# Mutating a minibinder against a ferritin/DPS domain-containing protein

The target was a ferritin/DPS domain-containing protein.

Target sequence: MYVVKSPLSDADLKTVSEALQGALVDLVDLALVAKQIHWNVVGPRFRSVHLQLDELVGTARTHSDTVAERASALGVSPDGRAATVAVGSGIDVTPEGWVDDTTAVQTVVDALGAVIGRMRERIAASGEPDPVSQDIFIQITADLEKQHWMFQAENG

Starting binder: GELTPAEIAERFEALRAEIERAVAASPGEKGRRLRRVLEAGEAVMDNGLDSQTSLRKLRLFFERAQ

Here is the predicted structure of the unmutated complex.
Amino acid sequence: MYVVKSPLSDADLKTVSEALQGALVDLVDLALVAKQIHWNVVGPRFRSVHLQLDELVGTARTHSDTVAERASALGVSPDGRAATVAVGSGIDVTPEGWVDDTTAVQTVVDALGAVIGRMRERIAASGEPDPVSQDIFIQITADLEKQHWMFQAENG
Amino acid sequence: GELTPAEIAERFEALRAEIERAVAASPGEKGRRLRRVLEAGEAVMDNGLDSQTSLRKLRLFFERAQ
Repeated sequence: MYVVKSPLSDADLKTVSEALQGALVDLVDLALVAKQIHWNVVGPRFRSVHLQLDELVGTARTHSDTVAERASALGVSPDGRAATVAVGSGIDVTPEGWVDDTTAVQTVVDALGAVIGRMRERIAASGEPDPVSQDIFIQITADLEKQHWMFQAENG
Repeated sequence: GELTPAEIAERFEALRAEIERAVAASPGEKGRRLRRVLEAGEAVMDNGLDSQTSLRKLRLFFERAQ
């Protein structure tokens, strides 16, 4: 089946791999949502929102690579295909077309909130089965919560 | 409203089966669009990603493909 052998029990591997796969699709979709808004935002806060969204894209893409490669290192094939991401992520449908800066910020705040909530579930689920994956989820979640605060501050 | 994981899985499977029947009944480009939706639903189930959000999105994509 696969050439990489995991040190985890079958049950622990199932739990951890599902958490990694869920994180992967959430982070890939977060990057897509952020980039879509980055291209379409208009309004008085354009420059700050436009630039901050691209920082979020970079963070989300780096973290998606980390979780995908962790899955591979455990001998589990990650699925980042577009259709899996579109349906499987926890982020709701985002607005089409031009979006004013206030709405853009709220959309990103909502997307980050959804992903963060699911990441915190993965932190709880992965601790006993695989502390190494849990550490990855903790680091990712800290970065996302920082971005969440920064975007919320834009609507202040 | 919050569904249990078992209720989500049941509804997701029911929706997948509904899409599969629509694929079987649809020739040409419509069938190809519906096949892509079906395959996405199957990938979500296979990866354990079925949720209230994914269920809502799968229904929406199904509606748009018809």

Every structure here was computed, and every verdict on binding came from a predicted interface score rather than a measurement.

Mutant 1. Lys57Trp, in the binder's third helix, sharply decreased predicted affinity. The lysine had hydrogen-bonded to the backbone of target Ala86, Ser89 and Ile91 while lying against Val87 and Val93. With tryptophan, no reliable complex emerged. A rigid indole probably could not replace a flexible chain whose tip donates hydrogen bonds in several directions.

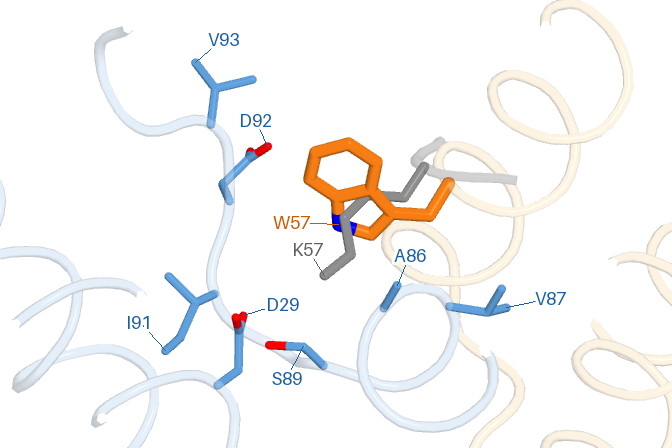
Lys57Trp, with the old side chain in gray, the new one in orange, and target residues including Ala86, Ser89 and Ile91 in blue. Only one of the repeated predictions is pictured each time, with dashes for its possible hydrogen bonds; a bond that most other predictions lack is treated as absent in the text.

Mutant 2. Lys57Tyr was far inferior to the baseline by the score. The binder again lacked a credible placement. Tyrosine can donate a hydrogen bond, but a neutral hydroxyl on a bulky ring seemed a poor substitute for lysine's amine against the target backbone.

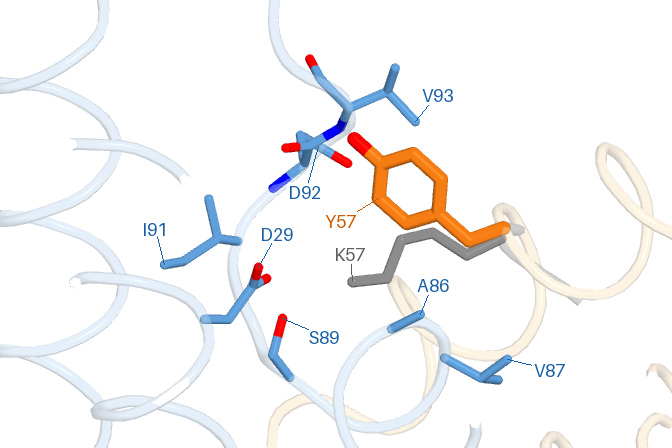
Lys57Tyr laid onto the earlier pose, near target Asp29, Ala86, Ser89 and Ile91.

Mutant 3. Ser26His, in a binder loop, left predicted affinity about the same and was not kept. Neither residue made a lasting contact with the target, which probably explained the tolerance. Elsewhere, binder Lys57 gained a salt bridge to target Asp29, and binder Leu49 lost contact with target Gln21.

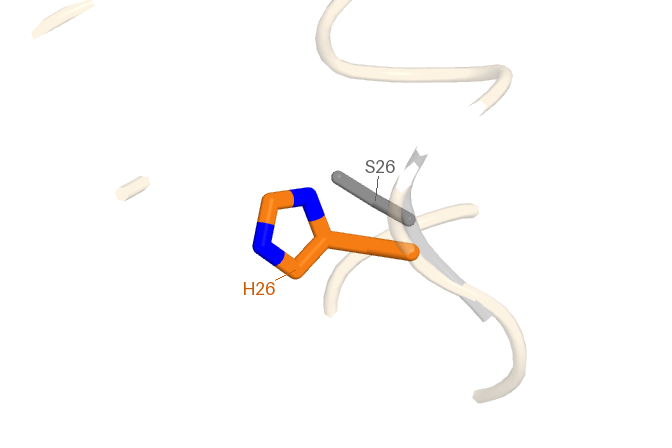
Ser26His, with no target residue close enough to draw.

Mutant 4. Ser54Pro, in the third helix, was predicted to weaken binding greatly. The serine had rested against target Val87, and the mutant had no dependable binding mode. Proline lacks the backbone hydrogen that helices rely on, so it may have distorted the segment carrying binder Lys57.

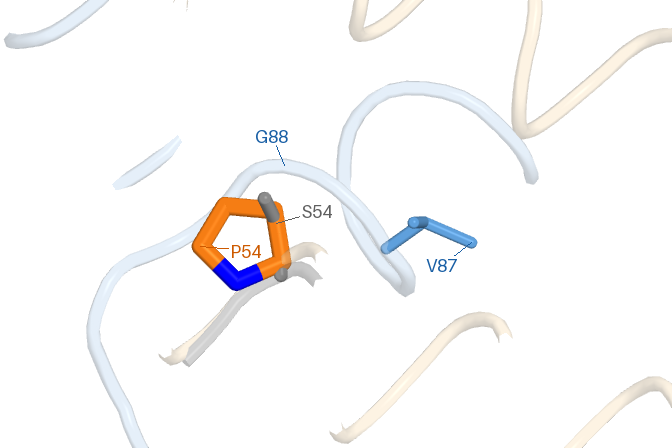
Ser54Pro overlaid on the earlier pose, beside target Val87 and Gly88.

Mutant 5. Together, Leu49Gln, Ser51Glu and Arg56His caused a large decrease in predicted affinity. In the loop before the binder's third helix, Leu49 had touched target Gln21, Val25 and Gly88, while binder Ser51 only grazed target Arg118. Binder Arg56 had formed a salt bridge with target Asp92. The new complex was too uncertain to interpret, and losing either the nonpolar contact or the charge pair could have mattered.

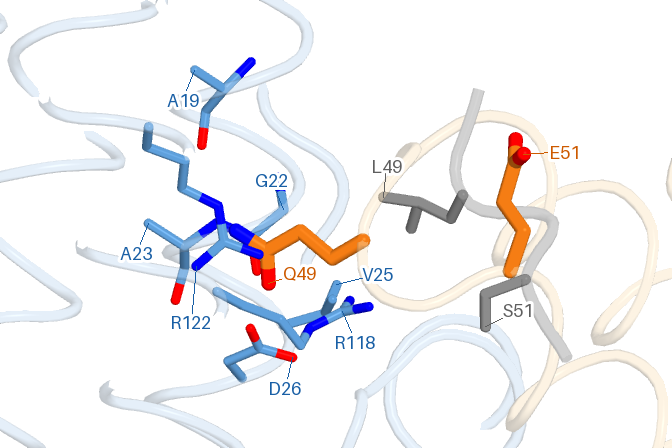
Leu49Gln and Ser51Glu on the earlier pose, with target Gly22, Val25, Asp26 and Arg118.

Mutant 6. Leu49Ala was inferior by the score. The leucine's contacts with target Gln21, Val25 and Gly88 gave way to an uncertain placement of the whole binder. Alanine is also nonpolar, which suggested that this loop position needed reach as well as hydrophobicity.

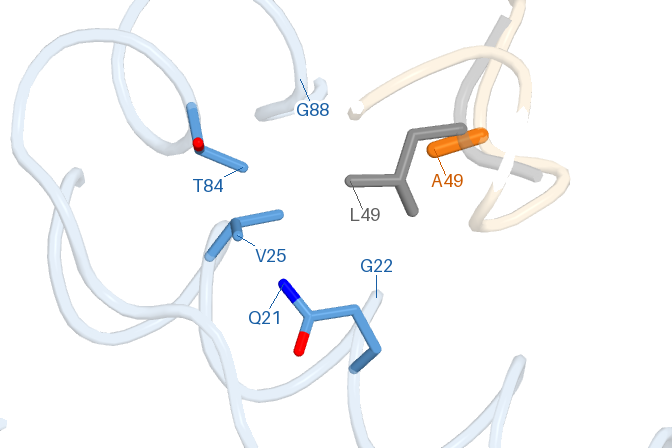
Leu49Ala near target Gln21, Gly22, Val25 and Gly88.

Mutant 7. Asn47His, in the second helix, increased predicted affinity and became the new baseline. Like the asparagine, histidine touched target Gln21 and hydrogen-bonded to Asp79, but it also packed against that aspartate. The ring plausibly added contact surface while preserving the polar link. Nearby, binder Leu49 traded its contact with target Gln21 for one with Gly22.

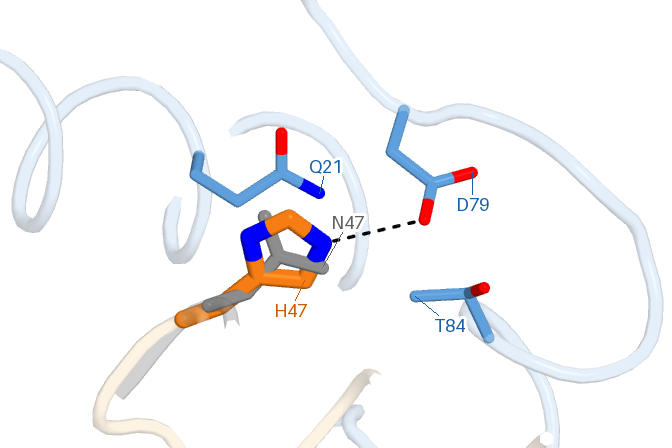
Asn47His among target Gln21, Asp79 and Thr84.

Mutant 8. Val44Gln, Ser51Tyr and Arg56Val produced a design that was far inferior to the new baseline by the score. Binder Val44, in the second helix, had sat against target Val87 and Gly88. The mutations made that position polar, enlarged a loop residue near target Arg118 and removed the charge paired with target Asp92. No trustworthy structure resulted, and the effects could not be separated.

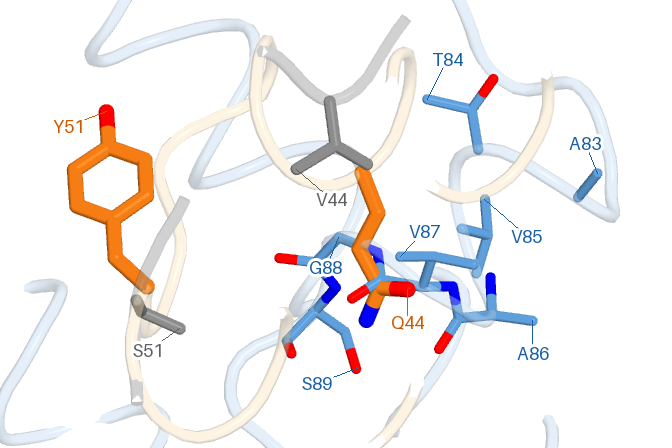
Val44Gln and Ser51Tyr superimposed on the earlier pose, with target Thr84, Val87 and Gly88.

Mutant 9. With Thr53Asn, in the third helix, predicted affinity decreased. Threonine had lain against target Gly90, whereas asparagine hydrogen-bonded to the backbone of target Ser89. The new bond apparently did not repay the lost packing, perhaps because an amide must give up bonds to water to make it.

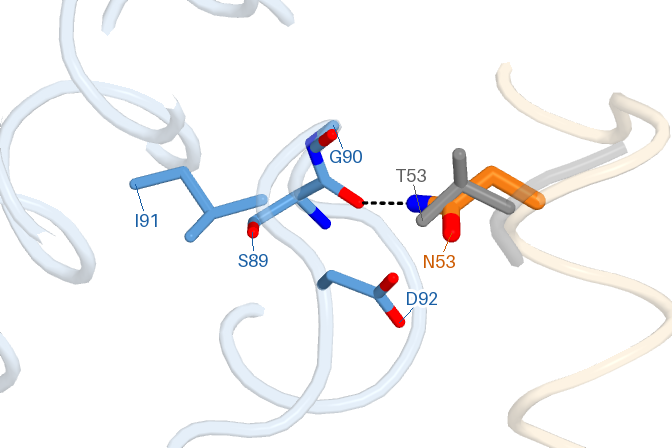
Thr53Asn beside target Ser89, Gly90, Ile91 and Asp92.

Mutant 10. The combination of Val44Thr, Lys57Leu and Leu58Asn was predicted to weaken binding severely. All three original residues had touched target Val87. In this baseline, binder Lys57 also paired with target Asp29, in addition to its backbone hydrogen bonds. The mutant could not be placed reliably, possibly because it both lost the amine and set polar groups around a hydrophobic side chain.

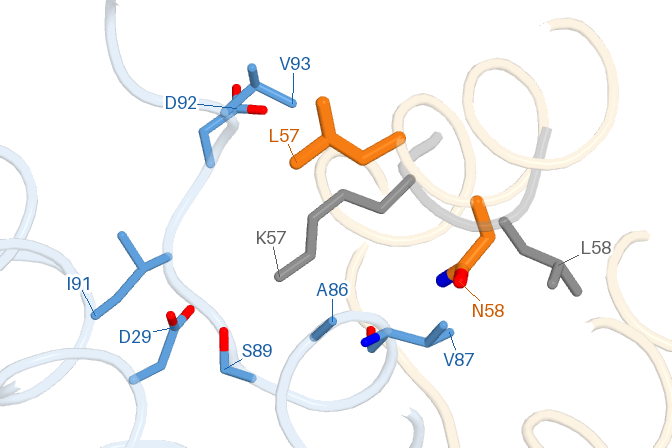
Lys57Leu and Leu58Asn on the earlier pose, near target Asp29, Ala86, Val87 and Ser89.

Mutant 11. Lys57Ser decreased predicted affinity. Serine still touched target Val87, but lost the salt bridge, the hydrogen bonds and the contact with target Val93. Binder Ser54 gained a hydrogen bond to the backbone of target Val87, while binder Val44 and Leu49 lost contacts. Serine was probably small enough to fit but too short to do lysine's job.

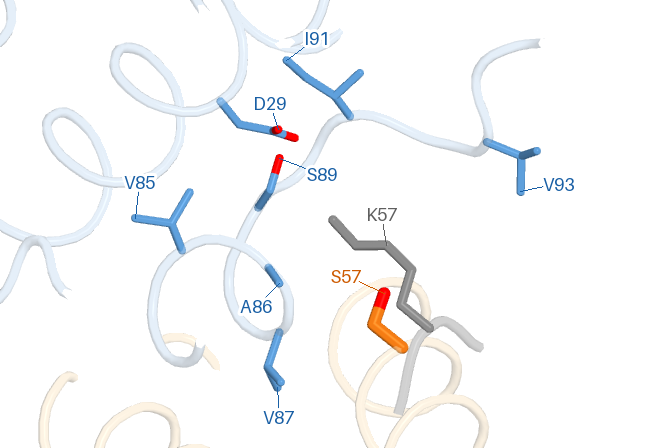
Lys57Ser with target Asp29, Val87, Ser89, Ile91 and Val93.

Mutant 12. Leu49Arg was, by the score, much inferior to the baseline. Leucine had covered Gly22 and Val25 on a target helix, and arginine yielded no convincing complex. A long, charged side chain likely suited that nonpolar patch poorly.

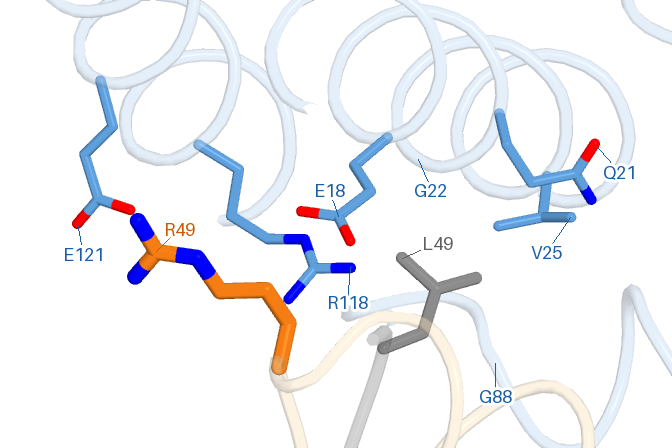
Leu49Arg near target Glu18, Gln21, Gly22, Val25 and Arg118.

Mutant 13. Thr53Tyr was predicted to weaken binding. Both residues lay against target Gly90, so the contacts did not explain the difference.

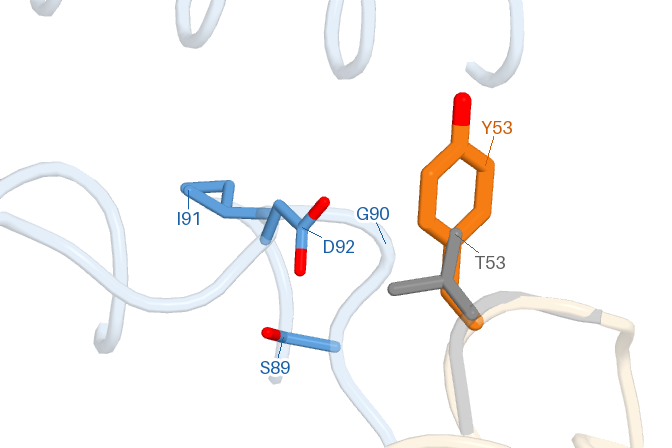
Thr53Tyr alongside target Ser89, Gly90, Ile91 and Asp92.

Mutant 14. When Thr53Asn, Ser54Phe and Arg56Trp were combined, predicted affinity decreased steeply. The binder's position on the target became uncertain. Thr53Asn had already been unfavorable alone, and the other mutations may have compounded it by crowding target Val87 and removing the salt bridge to target Asp92.

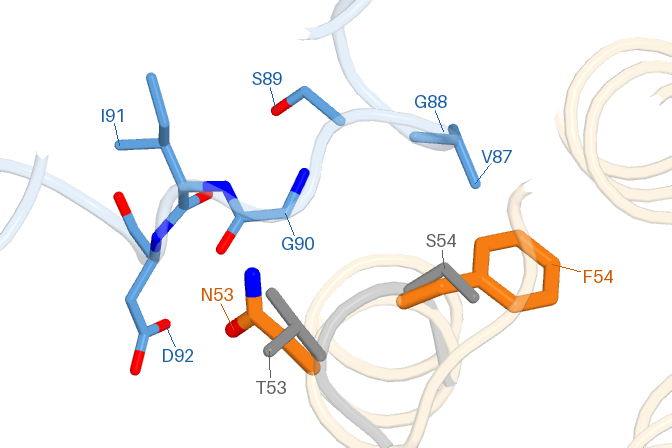
Thr53Asn and Ser54Phe laid onto the earlier pose, with target Val87, Gly88, Gly90 and Asp92.

Mutant 15. Gly48Ser, just after the second helix, was far inferior by the score. The glycine had only brushed target Glu18, yet the mutant had no reliable docking arrangement. That faint contact offered little explanation, but the binder loop may have needed a backbone shape that glycine adopts more easily than serine.

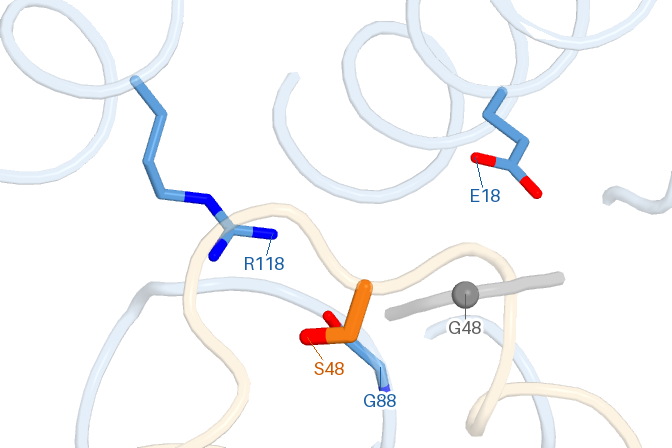
Gly48Ser overlaid on the earlier pose, near target Glu18, Gly88 and Arg118.

Mutant 16. Phe12Leu, in the first helix, brought a decrease in predicted affinity. Neither side chain consistently reached the target, although binder Leu49 lost its contact with target Gly22. The effect was presumably indirect, perhaps through altered packing within the binder.

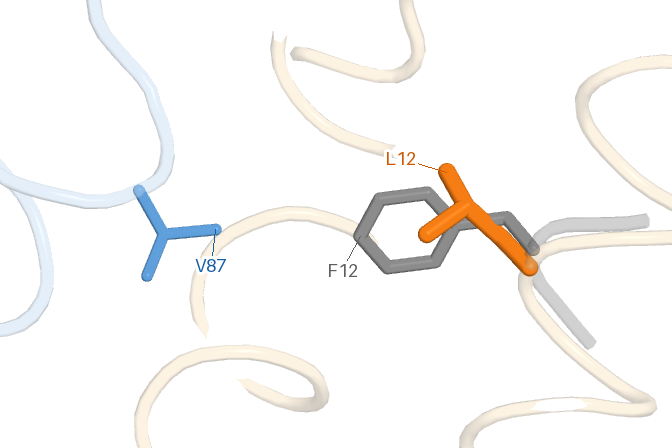
Phe12Leu, shown with target Val87.

Mutant 17. Together, Thr4Ser, Asp50Met and Thr53Ile were predicted to strengthen binding greatly, and all were kept. Binder loop positions 4 and 50 had no persistent target contact before or after. Isoleucine lay against target Gly90 as threonine had, offering a similarly branched but fully nonpolar surface. Elsewhere, binder Val44 gained contact with target Thr84, binder Leu49 shifted from target Val25 to Gln21, and binder Ser54 hydrogen-bonded to the backbone of target Val87. Binder Ala40 and Lys57 no longer touched that valine. The interface seemed to have settled differently, but no single mutation could be credited.

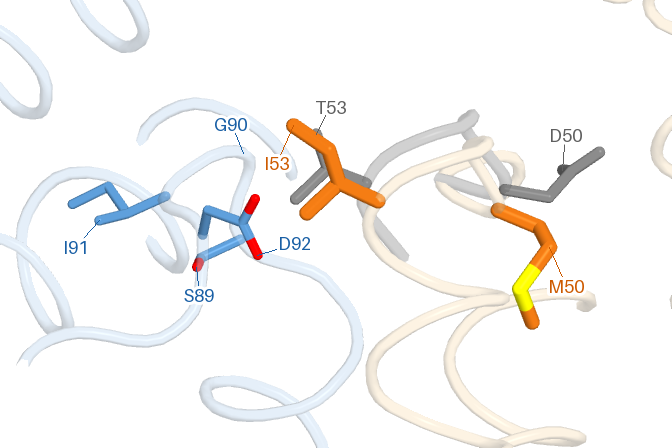
Thr53Ile and Asp50Met, with target Ser89, Gly90, Ile91 and Asp92.

The best design carried Thr4Ser, Asn47His, Asp50Met and Thr53Ile. It was far superior to the start by the score, and its interface was predicted with confidence.

Final binder: GELSPAEIAERFEALRAEIERAVAASPGEKGRRLRRVLEAGEAVMDHGLMSQISLRKLRLFFERAQ

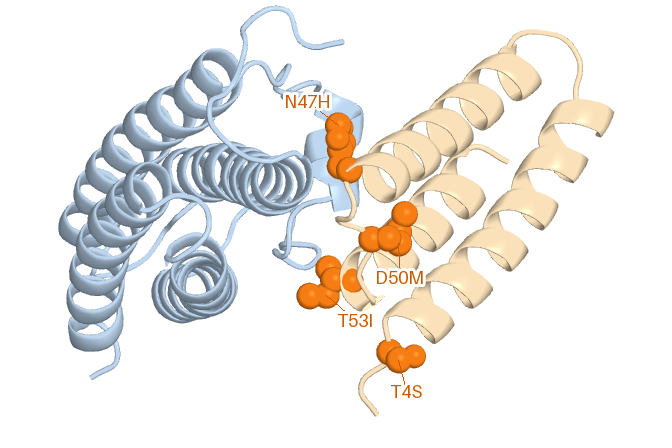
The final complex, with the target in pale blue, the binder in pale orange and the side chains that differ from the start as orange spheres.

The predictions favored a binder that gripped the target from Ala83 to Val93, where a helix runs into a loop. Lysine at binder position 57 bonded to the backbone there, and every replacement tried was inferior. Hydrophobic binder residues Val44, Leu58 and Phe61 surrounded target Val87, along with the small Ser54. Binder Arg56 paired with target Asp92, although its contribution was never tested alone.

Around that center, the predictions favored histidine at binder position 47 against target Asp79, followed in the binder by glycine at 48 and leucine at 49. Binder position 53 appeared to suit a compact, branched side chain against target Gly90, with isoleucine supported only in combination. They disfavored proline at binder position 54, a shortened or charged residue at 49, and asparagine or tyrosine at 53. They also argued for keeping binder Phe12, even though it made no lasting contact with the target.